The site on this plasmid maintenance system killer protein from Hyphomicrobium sp. poses a mixed chemical problem: a binder has to cover a hydrophobic patch around a phenylalanine while also satisfying the charged side chains beside it. The binder here is a nanobody (VHH). All structures and binding outcomes below are computed, not measured.

Target sequence: MIRSFRSADLEKLWKSGKALSFRTLDTKKILDCLDVVDSAGAPQDAAFTGFRYDEWMEGKIKRHGIMVSDHWLVTFGWSEGHAIDVDLERIE

Starting nanobody: QVQLVESGGGSVQPGGSLRLSCVVSGYTDGLYRVGWFRQVPGKGLEWVSGINVGDGSTYYADSVKGRFTISQDNAKNTVYLQMNSLKPEDTAMYYCAALLLGPDRRSLLAYWGKGTQVTVSS

In silico complex, binder last:
Amino acid sequence: MIRSFRSADLEKLWKSGKALSFRTLDTKKILDCLDVVDSAGAPQDAAFTGFRYDEWMEGKIKRHGIMVSDHWLVTFGWSEGHAIDVDLERIE
Amino acid sequence: QVQLVESGGGSVQPGGSLRLSCVVSGYTDGLYRVGWFRQVPGKGLEWVSGINVGDGSTYYADSVKGRFTISQDNAKNTVYLQMNSLKPEDTAMYYCAALLLGPDRRSLLAYWGKGTQVTVSS
């Protein structure tokens, strides 16, 4: 289950399916990833919706990242079997 | 190249059982994880179950725990989903998918089957 988002725009996109800030193809990939993050049993289960999975430390907190397109990374924390602080980050 | 073929879908009454199969072919090594997903038209994609191919660890969504069992047969390159005590809300298109370690040994590459329909109705 997704318990929280860092990005309010991402939360609006996911809950409504409406996004003025994203291209249509990237939007579908992002939404598929978020749907899987919401149901996943482990962070790695979201990697099925992308083509690279990475982990890193942000301070003392482990972050997980799913590259869903050439331009976008879906990022999140994991706590007590749930995704927290879900964000969408642009890839340089 | 890499192909995933699901089978075993069909129609059953509530309380019935089905066993889905996913045959994974066209790879040489690096098969990391196989997962089952489902989707109802007009709804989001739902992860159902996963298995780590190397150590055999299994994972389940809360909605299916105690009713579904994922397993593998390494000799047949096949992953199964045994579905017991089926409910109308289990009605969906079921997909298997595989994560393989990419050539750079950093990427995980996802490959998907075409899906098999499961319908649970009285």

Numbering runs sequentially along each chain, without an antibody scheme. Initially, binder R33, F37, A97, L99, A110 and W112 surround target F48, while framework L45 and W47 lie along target residues 35 to 45. Each mutant is made from, and compared with, the best design so far, called the template.

## Mutant 1: D104Y

With the starting template as baseline, D104Y greatly lowers predicted affinity. The CDR3 aspartate only grazes target R52, and the tyrosine version cannot be placed reliably on the target. Losing a negative charge near that arginine may matter, as may the added bulk.

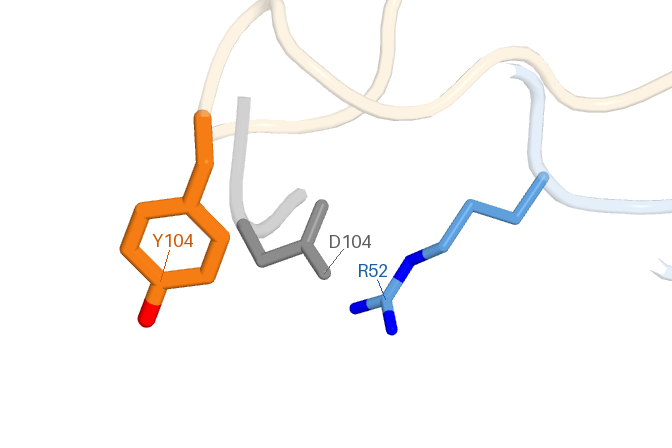
D104Y overlaid on the template's pose, with the old side chain gray, the new one orange and target R52 blue. The close-ups each come from a single predicted structure, whose polar contacts are dashed; the text follows the consensus of the predictions, so the two can differ.

## Mutant 2: A98M

With A98M, the binder is predicted to grip the target far worse. This CDR3 alanine sits at the fringe of target F48, and methionine leaves no trustworthy complex. Room for a longer side chain may be lacking.

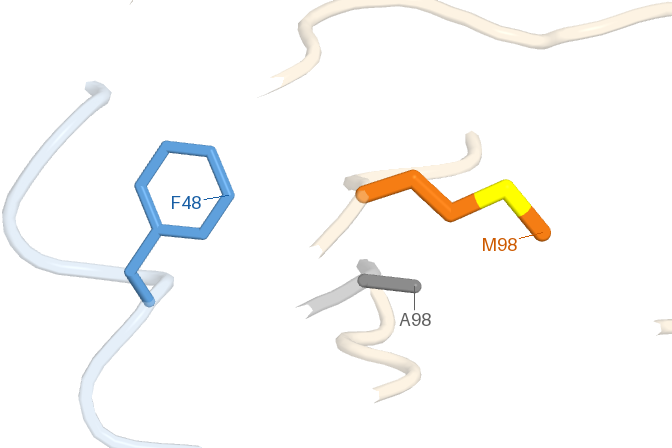
A98M beside target F48.

## Mutant 3: A97P+D104I+S107G

Computed affinity after A97P+D104I+S107G drops steeply. In the template's CDR3, A97 rests against target F48, D104 skims target R52, and S107 skims target F51 and R52. No convincing binding mode remains. Proline and glycine could reshape the loop, but the three effects cannot be separated.

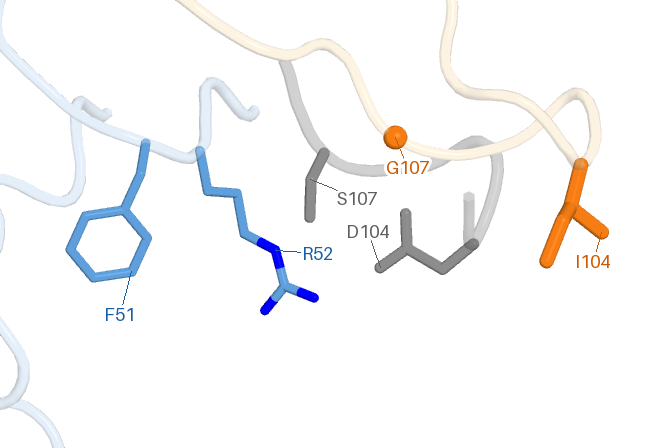
S107G and D104I overlaid on the template's pose, near target F51 and R52.

## Mutant 4: R33L

R33L renders the modelled binder much less potent. The CDR1 arginine forms a salt bridge with target D45 and leans on target F48, whereas the leucine mutant finds no dependable position. Leucine is hydrophobic enough for a phenyl ring, so the missing ingredient is probably arginine's reach or charge.

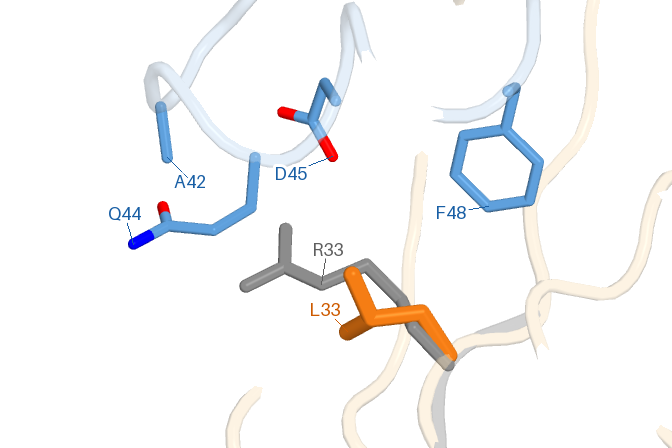
R33L superposed on the template's pose, with target A42, Q44, D45 and F48.

## Mutant 5: A110V

In silico, A110V should raise affinity, and it becomes the template. Both side chains at this CDR3 position contact target F48, but valine plausibly fills the space more snugly. Binder L108 also gains contact with target A47 and F51. In exchange, binder W47 loses its hydrogen bond to target D45, and binder W112 its packing against F48.

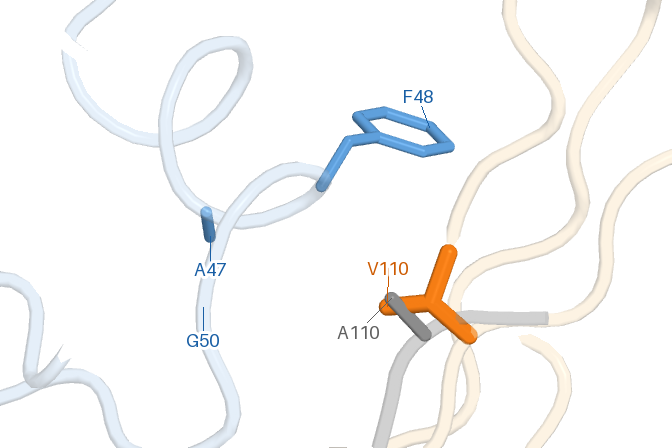
A110V with target A47, F48 and G50.

## Mutant 6: R33N+D104M+S107V

Relative to the new template, R33N+D104M+S107V sharply lowers predicted affinity. Binder R33 pairs with target D45, while target R52 now has a salt bridge from binder D104 and a hydrogen bond from S107. The mutant yields no credible complex, perhaps because it removes complementary charge on both sides of the patch.

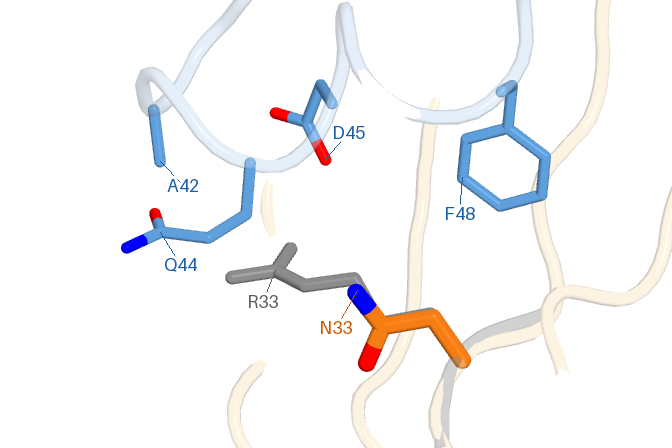
R33N laid over the template's pose, with target A42, Q44, D45 and F48.

## Mutant 7: L99A+R106H

With L99A+R106H, the binder is expected to grip better, and both CDR3 replacements are kept. A99 still meets target F48 but no longer reaches target A47. Binder R106 makes a salt bridge to target D54, but puts positive charge next to target R52. Histidine retains the packing against R52 and the backbone pairing with target Y53, and adds hydrogen bonds to D54 and the Y53 backbone. Relief of repulsion is a reasonable explanation, though neither replacement is tested alone.

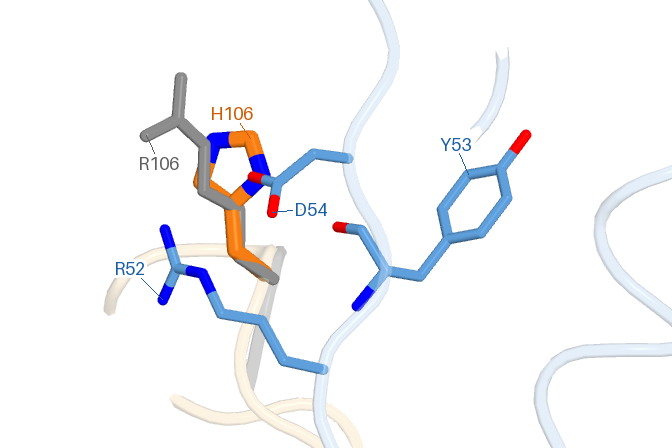
R106H with target R52, Y53 and D54.

## Mutant 8: R33I+A97L

Modelled affinity following R33I+A97L decreases greatly. Both original residues touch target F48, with R33 also engaging target Q44 and D45, and the mutant's placement is uncertain. The arginine's loss could suffice, as R33L suggests, so leucine's part is unknown.

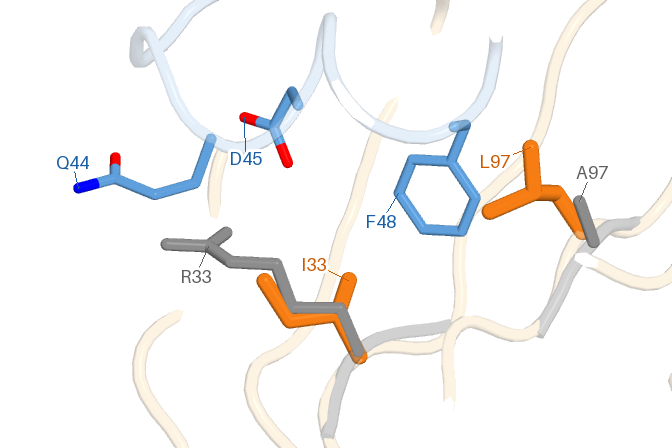
R33I and A97L overlaid on the template's pose, with target Q44, D45 and F48.

## Mutant 9: G30S+S107D

G30S+S107D leaves predicted potency about the same, so the template stays. Position 30 in CDR1 makes no lasting contact either way. Binder D107 turns a glancing approach to target R52 into a salt bridge, but exposed ion pairs often barely repay the cost of shedding water.

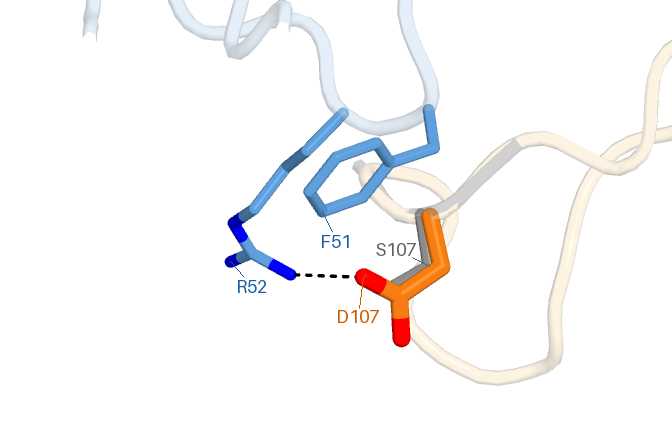
S107D beside target F51 and R52.

## Mutant 10: G102L

By calculation, G102L should not appreciably alter affinity, and the template is unchanged. Neither glycine nor leucine at this CDR3 position steadily touches the target, which probably explains the tolerance.

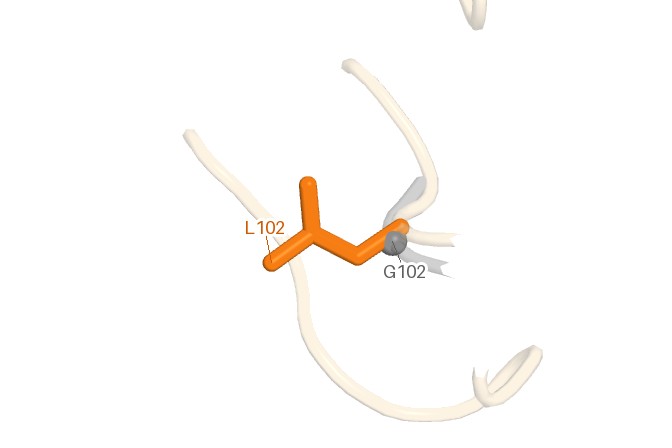
G102L, with no target residue near enough to draw.

## Mutant 11: G54E+G102L+S107D

Against the template, G54E+G102L+S107D raises predicted affinity, and all three carry forward. Binder D107 again pairs with target R52, while binder positions 54 (CDR2) and 102 make no steady contact before or after. Since the same bridge appears in mutant 9 without a gain, the contacts do not explain this result.

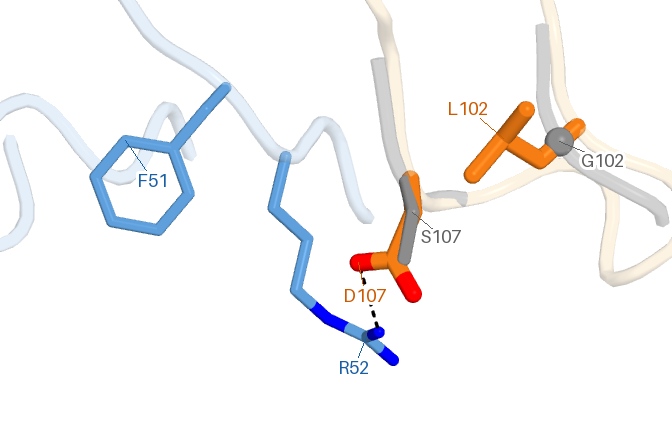
S107D and G102L with target F51 and R52.

## Mutant 12: G35F

With G35F, the modelled grip is far worse. This CDR1 glycine lies just within reach of target F48, and phenylalanine leaves no well-defined complex. The new ring likely competes for the space F48 occupies.

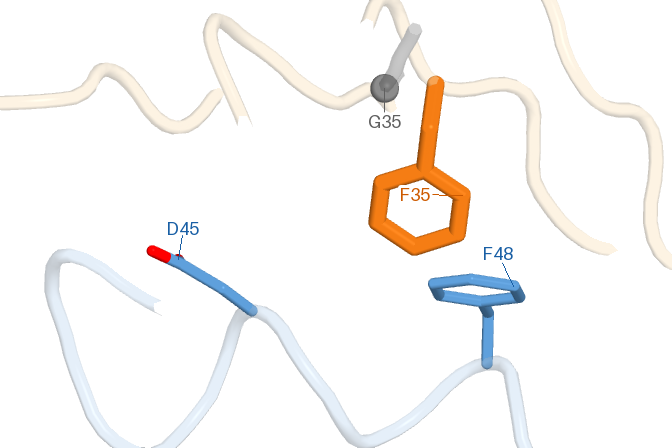
G35F with target D45 and F48.

## Mutant 13: G35P+Y59W+A99L

Expected affinity after G35P+Y59W+A99L falls a long way. Binder G35 and A99 border target F48, and Y59 in CDR2 covers target G41 and A42. The mutant cannot be positioned with any certainty. Earlier templates accommodate L99, making proline or tryptophan the likelier cause.

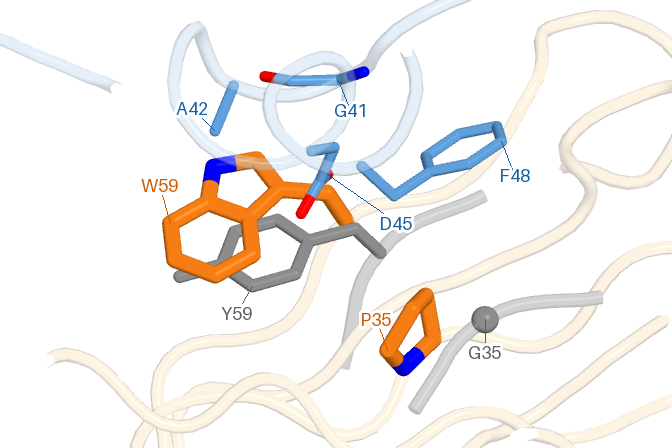
Y59W and G35P with target G41, A42, D45 and F48.

## Mutant 14: Y59R

Y59R makes the binder more potent in the prediction and joins the template. Arginine gives up tyrosine's contact with target G41, keeps target A42, and forms a salt bridge with target D45. Binder R33 loses its own bridge to D45, so position 59 may be the better place from which to serve that carboxylate.

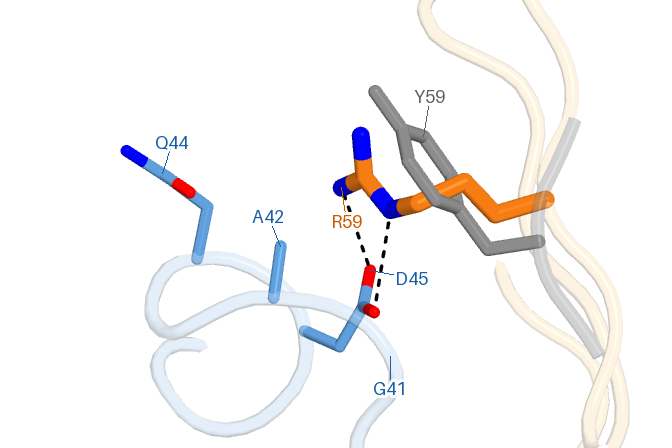
Y59R with target G41, A42, Q44 and D45.

## Mutant 15: R33V+D107E

In silico, R33V+D107E should lower affinity severely. Valine retains contact with target F48 but not Q44, and glutamate fails to keep aspartate's bridge to target R52. The binder shifts, also losing the D104 bridge to R52 and W47's packing against target S39. Conserving the charge at 107 does not preserve its contact here, although R33V could be responsible.

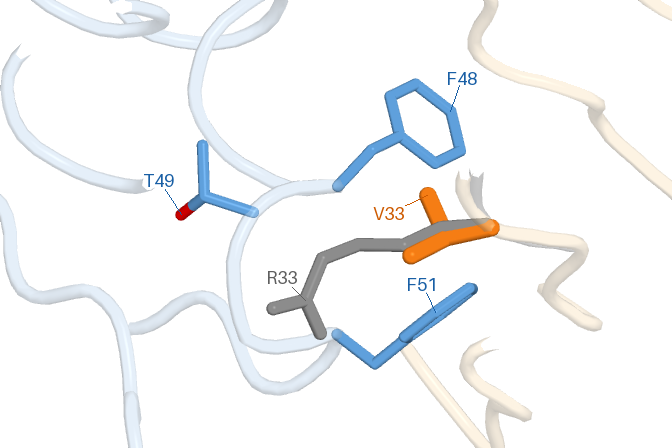
R33V with the old binder overlaid on the new pose, near target F48, T49 and F51.

## Mutant 16: G35Y

Compared with the template, G35Y cuts computed affinity drastically. Glycine lightly touches target F48, whereas tyrosine gives no reliable bound arrangement. Together with G35F, this suggests there is no room for a ring.

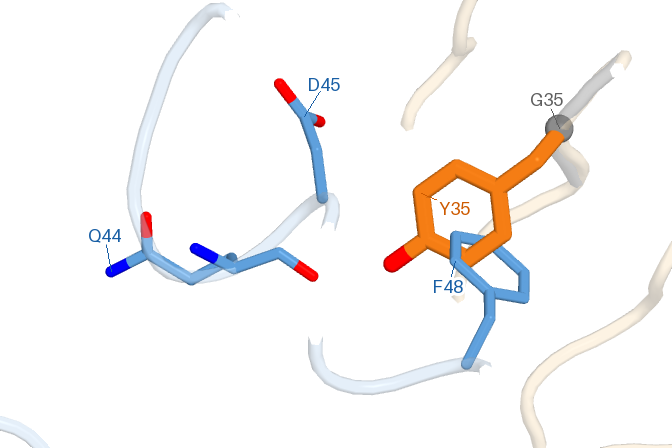
G35Y superposed on the template's pose, with target Q44, D45 and F48.

## Mutant 17: H106W+D107Q

With H106W+D107Q, the predicted grip is much weaker. Of histidine's contacts, tryptophan keeps only the backbone pairing with target Y53, and neutral glutamine merely brushes target F51 and R52. Binder D104 also loses its bridge to R52, and binder L108 its packing against F51, suggesting that these CDR3 contacts support one another.

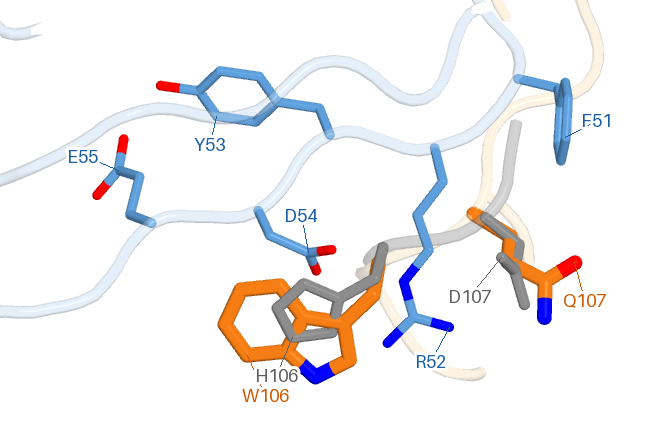
H106W and D107Q along target F51, R52, Y53, D54 and E55.

## Mutant 18: A98L+D104E

Predicted affinity following A98L+D104E decreases. Leucine, like alanine, hardly engages target F48, and the longer glutamate drops the bridge to target R52. Binder R33 loses contact with F48, while binder H106 loses a hydrogen bond to the target Y53 backbone and settles against target D54. Either larger side chain could be disturbing the fit.

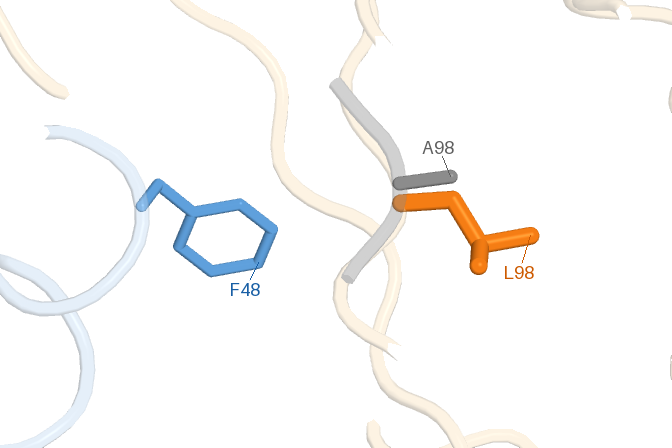
A98L beside target F48.

## Mutant 19: Y32F+V110R

Y32F+V110R renders the binder far less potent in the model. Y32 in CDR1 has only marginal contact with target Q44, while binder V110 sits against target F48. No believable complex emerges. A long, charged side chain in that hydrophobic cluster is the likelier cause, though it is not isolated.

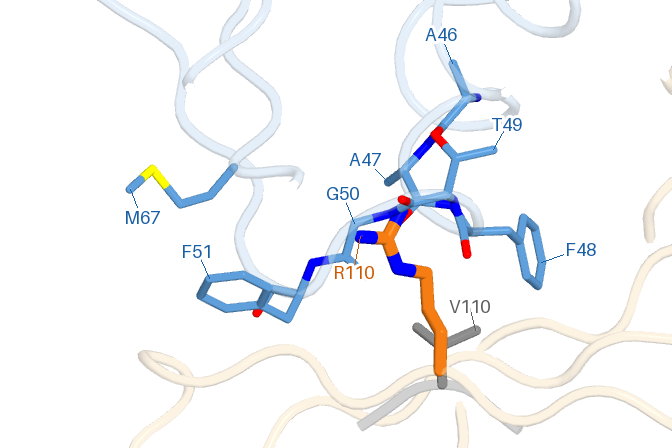
V110R overlaid on the template's pose, with target residues including A47, F48, F51 and M67.

## What this target wants

The best design is mutant 14, which carries G54E+Y59R+L99A+G102L+R106H+S107D+A110V. It is predicted to bind far better than the start, with a confidently modelled interface.

Final sequence: QVQLVESGGGSVQPGGSLRLSCVVSGYTDGLYRVGWFRQVPGKGLEWVSGINVEDGSTRYADSVKGRFTISQDNAKNTVYLQMNSLKPEDTAMYYCAAALLLPDRHDLLVYWGKGTQVTVSS

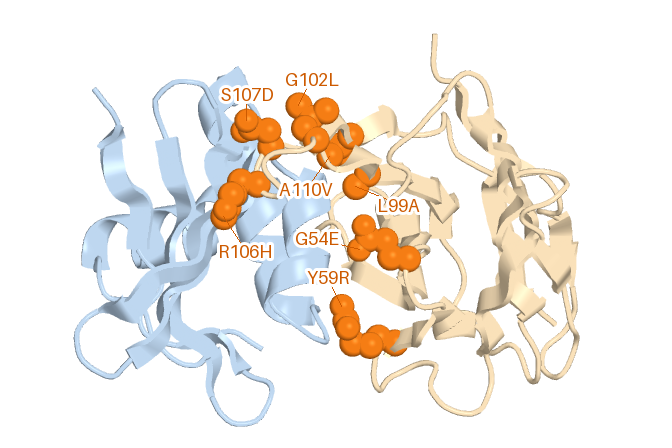
The final complex, with the target pale blue, the binder pale orange and side chains changed from the start as orange spheres.

The predictions favor a close-fitting hydrophobic pocket for target F48: aromatic binder F37 and W112, small A97 and A99, and valine at 110, with G35 and A98 left small. Binder L45 and W47 extend the nonpolar contact over target V36 and S39 to G41.

Around that core, they favor complementary polar chemistry. Binder R59 pairs with target D45, and R33 spans target Q44 and F48; every mutant replacing R33 fares far worse. Along the target strand, binder aspartates 104 and 107 meet R52, histidine at 106 hydrogen bonds to target Y53 and D54, and L108 adds packing and backbone pairing with target F51.

The models argue against aromatic rings at binder position 35 and extra bulk at 98. Less directly, since the evidence comes from combined replacements, they also disfavor charge at 110, longer acids at 104 and 107, and an arginine facing target R52.